# Side-chain swaps in a minibinder for GloC

The target was hydroxyacylglutathione hydrolase GloC from Pseudomonadales.

Target sequence: MVSIIHTHAHLDHFLASGQLKEKTGATLHLHKEDQFLWDNLEMQCQMFGVPYTPVPAPDRWLSDDEELACGCGVALHTPGHTPGSMSFWFADAKLLIAGDTLFRRGVGRTDLWGGNQATIVRSIKQRLYTLDEDAIVVTGHGADTRLGDEMRDNPFVRA

Starting binder sequence: QSALRAFLRGRRGIVILEFPDRTVIPTAIPYERRIAVLYRFAPGAKRPTRTVYFPSEVRPLSDDVLEVPLDRREGLYLIYDFLTGRVRIERRPQ

Here is the predicted structure of the unmutated complex.
Amino acid sequence: MVSIIHTHAHLDHFLASGQLKEKTGATLHLHKEDQFLWDNLEMQCQMFGVPYTPVPAPDRWLSDDEELACGCGVALHTPGHTPGSMSFWFADAKLLIAGDTLFRRGVGRTDLWGGNQATIVRSIKQRLYTLDEDAIVVTGHGADTRLGDEMRDNPFVRA
Amino acid sequence: QSALRAFLRGRRGIVILEFPDRTVIPTAIPYERRIAVLYRFAPGAKRPTRTVYFPSEVRPLSDDVLEVPLDRREGLYLIYDFLTGRVRIERRPQ
């Protein structure tokens, strides 16, 4: 069985997940605080002029600090871009999947439905900037970055 | 004008795919055309292999879309749109 694990429920991050579930029998995983975004995919698609195809409800809610099935990484609840935004930390690999929370010299926008600037700053400082400085950060927008570089040089949030 | 293209420019629809025998994180090199990157964890591995797919090494479906092999034996392919960062999984006959 395949599991599809999402960072958050903006349309570009799960638009194809329903077809993938249909073809593979995959389970769809999301943090529960993003359910309202997932449930409103049609409105998101209309807002951005994207063709809408329904997606079934998530099968399982991700929890903060949950280990991934591989045992290689852990899910971190890092709200702010969306209320249910997740990041994924692979400590041995020094790899951080930050979704739309932390970018190279940027942070996720917080002016969309459910976004909150104070919350994203707290998430980055408390959950991400406490990780290994040498980590490579894979972002949902733009270039990869090094976590230590953002701790020092990010214009929006520094450690 | 297409607000979607402006919204999606440089973005990566990152998901984590957990198969019974591997974990795969499809990504891309943003703003570099036609280059896909996959992180793959073998069973029990704590460190991934990182595979970079250049267009000459994979099947292009259009100027901005690549078909990237995940498992050739099962005909399992990643359809990666490296202009928008969007990914899909497809099964194809071999």

All structures and binding changes described here were predicted by computation, not measured.

## 1. I89V

The first swap, I89V, shortened an isoleucine on the binder's seventh strand that rested against target L20. In the prediction, it strongly disfavored complex formation, and the starting design remained the parent sequence. The mutant could not be placed reliably on the target, so no contacts were available to explain why one methyl group mattered so much.

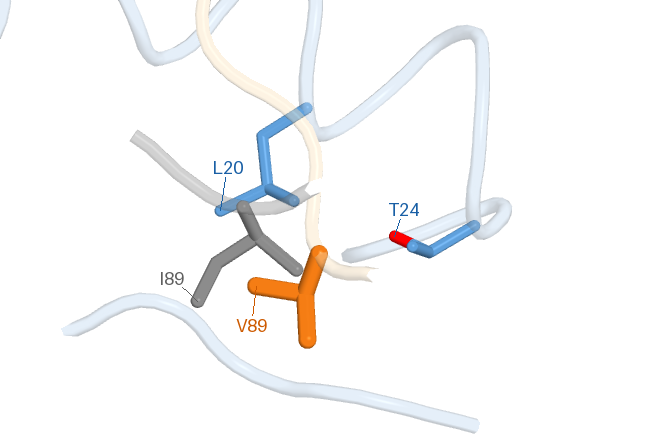
I89V laid onto the earlier design's pose near target L20 and T24, with the old side chain gray, the new one orange and target residues blue. Dashes in these pictures mark polar contacts in a single prediction; the discussion ignores those that don't recur across predictions.

## 2. P26V

P26V replaced a proline on the binder's second strand that had no consistent contact with the target. For binding, the swap was predicted to be beneficial, and the mutant became the parent sequence. V26 lay against target F90 and I97, while binder I14 also reached I97 and binder I25 lost its contact with F90. Valine probably suited the site because its compact, branched side chain favors strand geometry and could cover this hydrophobic patch.

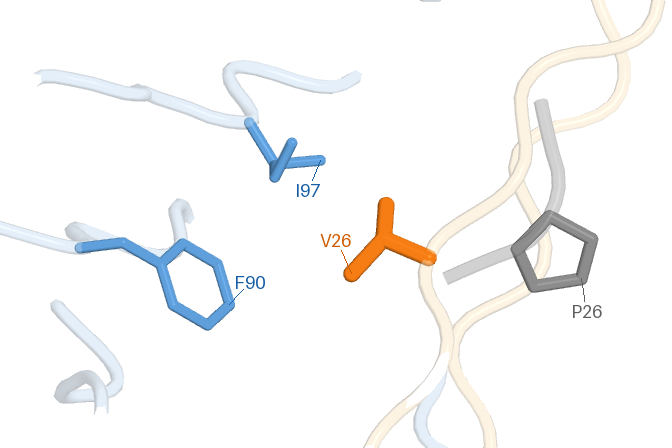
P26V beside target F90 and I97, with the old binder laid onto the new pose.

## 3. I16F

I16F enlarged a residue on the binder's first strand that shared a backbone hydrogen bond with target I5 and touched both I5 and F88. The mutant was predicted to bind far less strongly than the parent sequence and was discarded. F16 kept those contacts and added target L68 and F90, but binder R12 lost a hydrogen bond to target T139, and binder F7 left target L11. The ring may have been too bulky to fit without disturbing other parts of the interface.

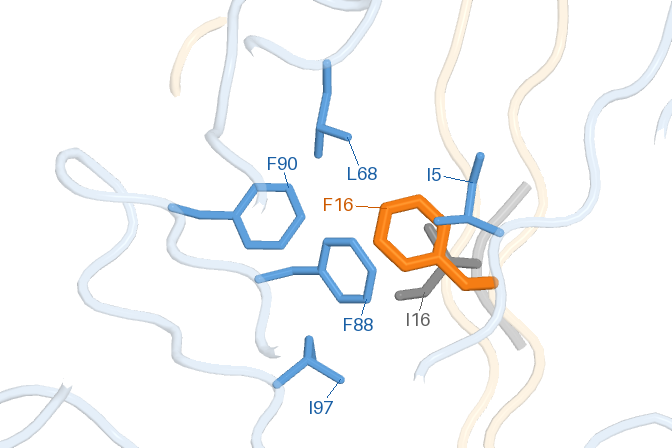
I16F among target I5, L68, F88, F90 and I97.

## 4. F19V

F19V removed an aromatic ring on the binder's first strand that lay against target V2. Judged against the parent sequence, it conferred greatly diminished predicted binding and was not kept. No dependable bound arrangement emerged. Valine may have been too short to replace the ring's hydrophobic contact.

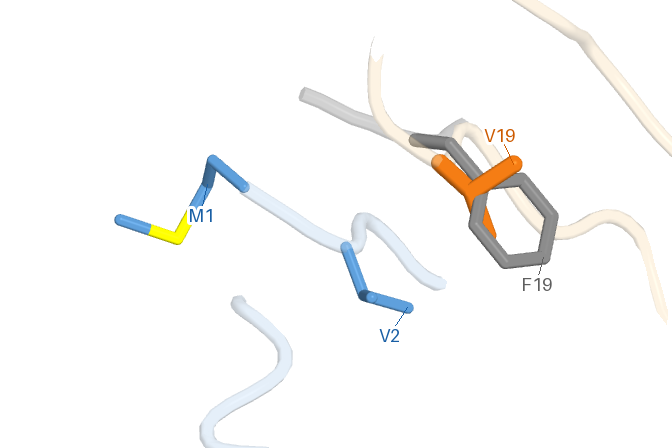
F19V near target M1 and V2.

## 5. I89V

I89V was tried again, now in the parent sequence carrying P26V, where binder I89 still touched target L20. This time the mutant looked like an improvement in predicted binding, and P26V/I89V became the parent sequence. V89 kept the L20 contact, while binder F7 lost target D12 and F48, and binder Y31 lost a hydrogen bond to D12. These changes did not explain the gain. Since only P26V distinguished this mutant from the first, the swap's effect apparently depended on its background.

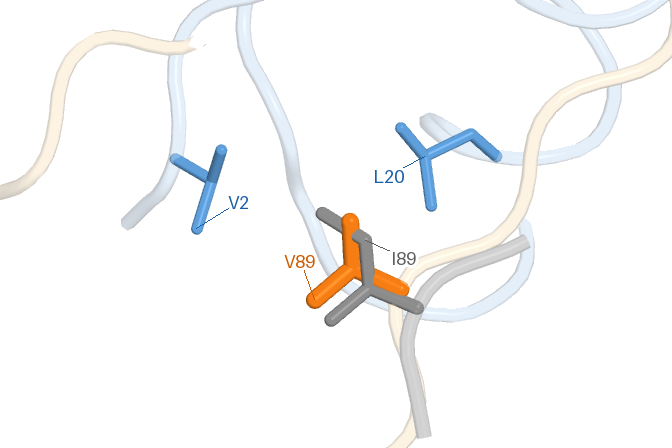
I89V near target V2 and L20.

## 6. R88P

R88P replaced an arginine on the binder's seventh strand that only grazed target L20. The binder's computed hold on the target became much looser, and the parent sequence stood. P88 made fuller contact with L20, but the binder shifted, and its R22 lost a backbone hydrogen bond with target C70. Proline lacks an amide hydrogen and restricts the backbone, so it may have distorted the strand.

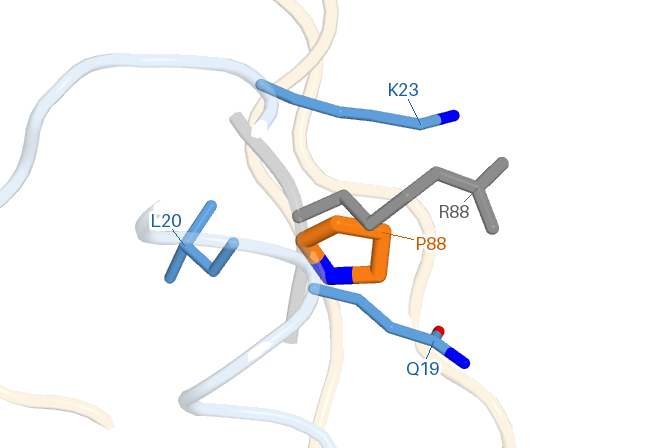
R88P beside target Q19, L20 and K23.

## 7. Y39L

On the binder's third strand, Y39L exchanged a tyrosine that leaned on target L95. The swap was predicted to strongly disfavor complex formation and was dropped. The mutant's position on the target was uncertain. Leucine is hydrophobic too, which suggested that the site needed something more, perhaps tyrosine's reach or flat ring.

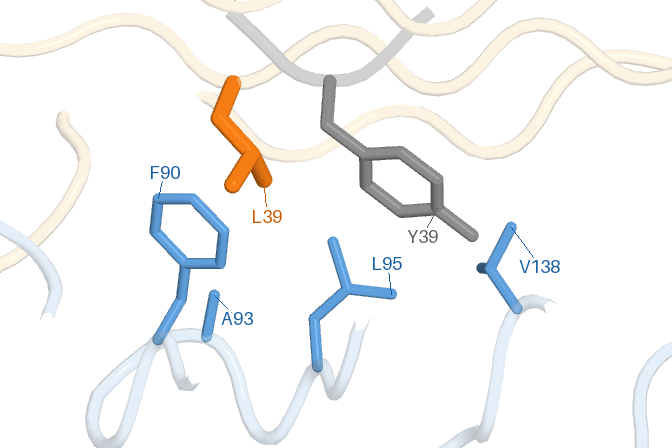
Y39L with target F90, A93, L95 and V138.

## 8. V26F

V26F enlarged the binder's second-strand valine that covered target F90 and I97. For modelled binding, it was highly detrimental, so valine stayed. F26 made no lasting target contact, the binder moved, and its R12 lost a hydrogen bond to target G142. The patch seemed to accommodate valine better than either a constrained proline or a large ring.

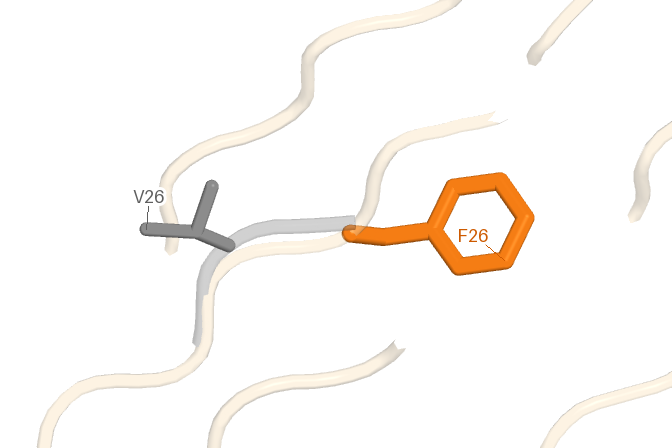
V26F with the old binder laid onto the new pose and no target residue close enough to draw.

## 9. E18D

E18D shortened a glutamate on the binder's first strand that touched target I5 and A69 and hydrogen-bonded to the backbones of S3 and A69. In the model, the mutant seemed to bind much less strongly than the parent sequence, which was retained. D18 preserved those interactions, but the binder shifted, its R22 and V24 losing contacts along target L68 to C70. The local contacts did not explain the loss, although maintaining them with a shorter side chain may have pulled the binder out of position.

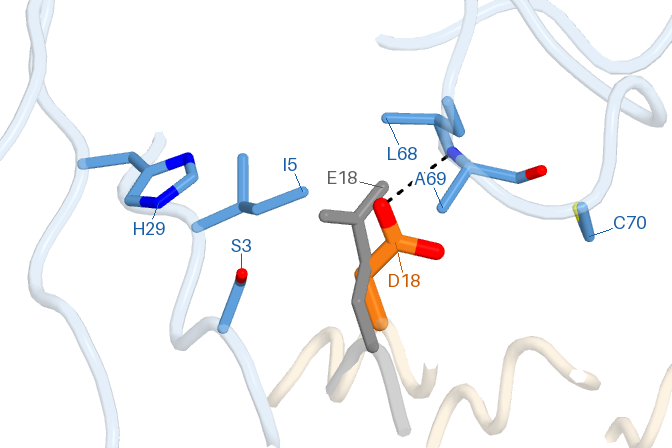
E18D among target S3, I5, H29, L68, A69 and C70.

## 10. F41P

F41P replaced a ring on the binder's third strand that nestled among target C70, C72, F90 and A93. Relative to the parent sequence, predicted binding was sharply diminished, and the swap was rejected. P41 merely brushed C70, and in the shifted complex binder R11 lost its salt bridge to target D100. Both the missing hydrophobic surface and proline's backbone constraint could have contributed.

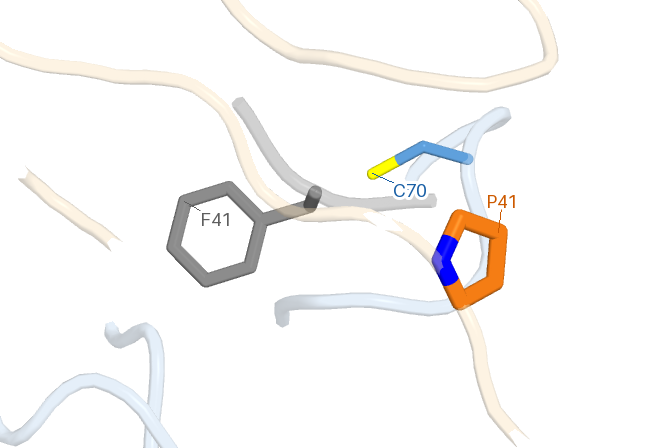
F41P near target C70, with the old binder laid onto the new pose.

## 11. Y39V

Y39V put a strand-favoring residue in place of the binder tyrosine that touched target L95. The mutant looked like a large step backward in predicted binding, and tyrosine stayed. As with leucine, no reliable complex was found, strengthening the inference that smaller aliphatic side chains could not substitute for this ring.

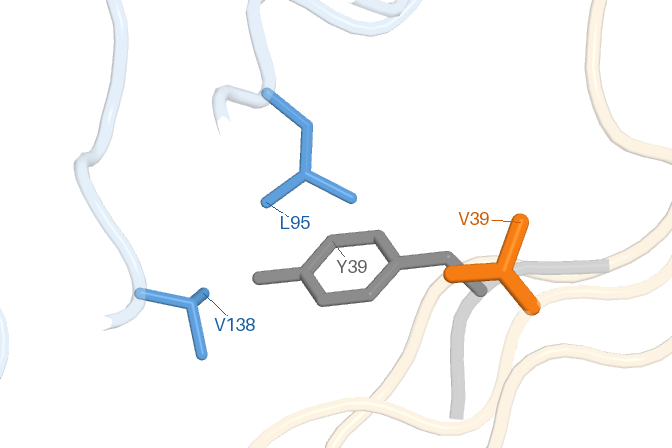
Y39V beside target L95 and V138.

## 12. R86A

R86A truncated an arginine on the binder's seventh strand that contacted target A16 and hydrogen-bonded to Q19. The expected effect was a far looser hold on the target, leaving the parent sequence unchanged. A86 still touched A16, but the hydrogen bond disappeared and the binder repositioned. The long polar side chain may have helped to fix its orientation.

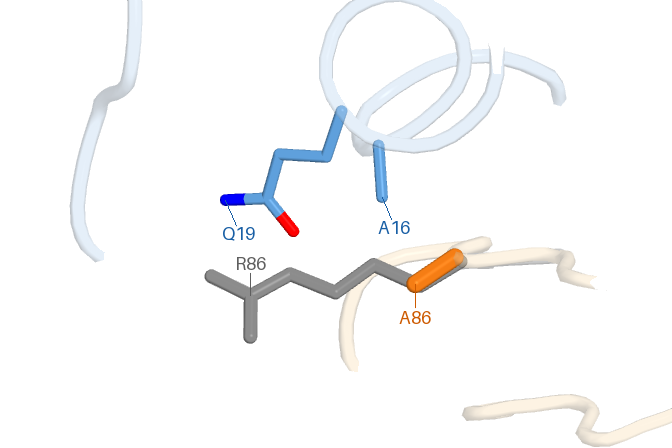
R86A next to target A16 and Q19.

## 13. P30D

P30D introduced a negative charge on the binder's second strand, where proline had no regular target partner. The swap was predicted to favor complex formation and joined P26V/I89V in the parent sequence. D30 had no regular partner either, but the binder settled differently: its L4 met target V50 and its F7 regained target D12 and F48, while its R11 lost the salt bridge to target D100. The benefit was probably indirect, perhaps arising from a less constrained backbone.

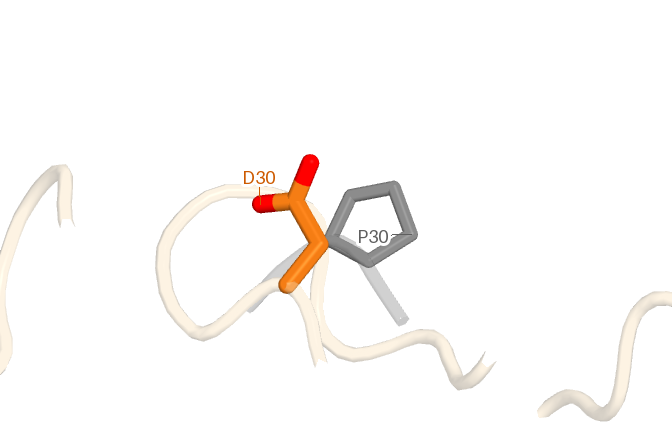
P30D, with no target residue close enough to draw.

## 14. V87L

V87L lengthened a valine on the binder's seventh strand that touched target L15 and A16 and made a backbone hydrogen bond to Q19. For predicted binding, the swap was detrimental, and it was set aside. L87 kept both hydrophobic contacts but lost the hydrogen bond. Valine, which branches closer to the backbone, may have held the strand in a better geometry for that bond.

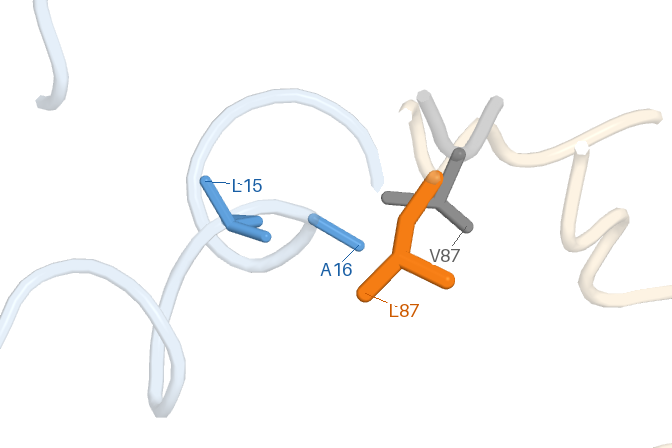
V87L beside target L15 and A16.

## 15. R88S

R88S shortened a binder arginine that by now only skimmed target Q19. The mutant was predicted to bind about as strongly as the parent sequence, which was kept. S88 had the same marginal contact, and binder R47 gained a hydrogen bond to the backbone of target D92. Arginine thus seemed dispensable here, consistent with a backbone explanation for R88P.

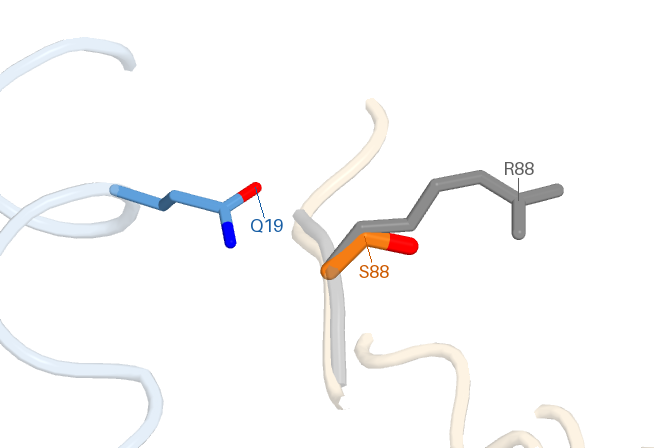
R88S near target Q19.

## The final design and its interface

The best design carried P26V/P30D/I89V. It was predicted to bind far better than the starting design, with a confidently modelled interface.

Final binder sequence: QSALRAFLRGRRGIVILEFPDRTVIVTAIDYERRIAVLYRFAPGAKRPTRTVYFPSEVRPLSDDVLEVPLDRREGLYLIYDFLTGRVRVERRPQ

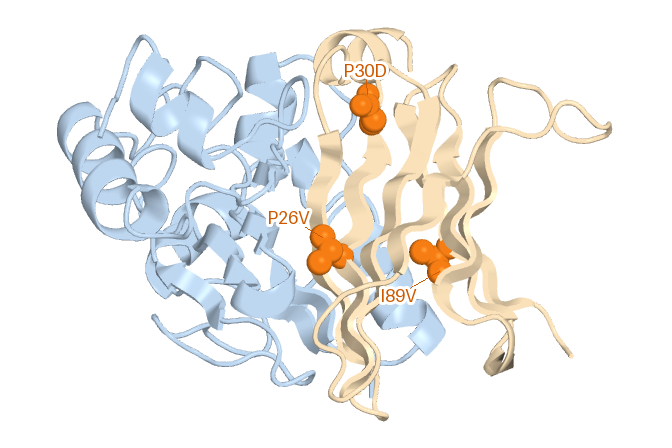
The whole final complex, with the target pale blue, the binder pale orange and the side chains that differ from the start as orange spheres.

The predictions favored a binder whose first strand paired with target S3 and I5, carrying isoleucine at 16, glutamate at 18 and phenylalanine at 19. Over the target's hydrophobic surface around F90, L95, I97 and V138, they favored a compact valine at binder position 26 and aromatic rings at 39 and 41. Against target L15 to K23, valines at binder positions 87 and 89 fared best, the latter only once P26V was present. Arginine outperformed alanine at 86, although it was not among the final contacts, while 88 tolerated serine. Binder F7 supplied further packing, and binder R11 and R12 formed salt bridges with target D12 and D144 respectively, but these positions were never varied.

The predictions disfavored larger rings at binder positions 16 and 26, leucine at 87, shorter side chains at 18, 19 and 39, and proline at 41 or 88. Overall, they favored side chains sized to each patch and compatible with strand geometry over those that simply touched more of the target.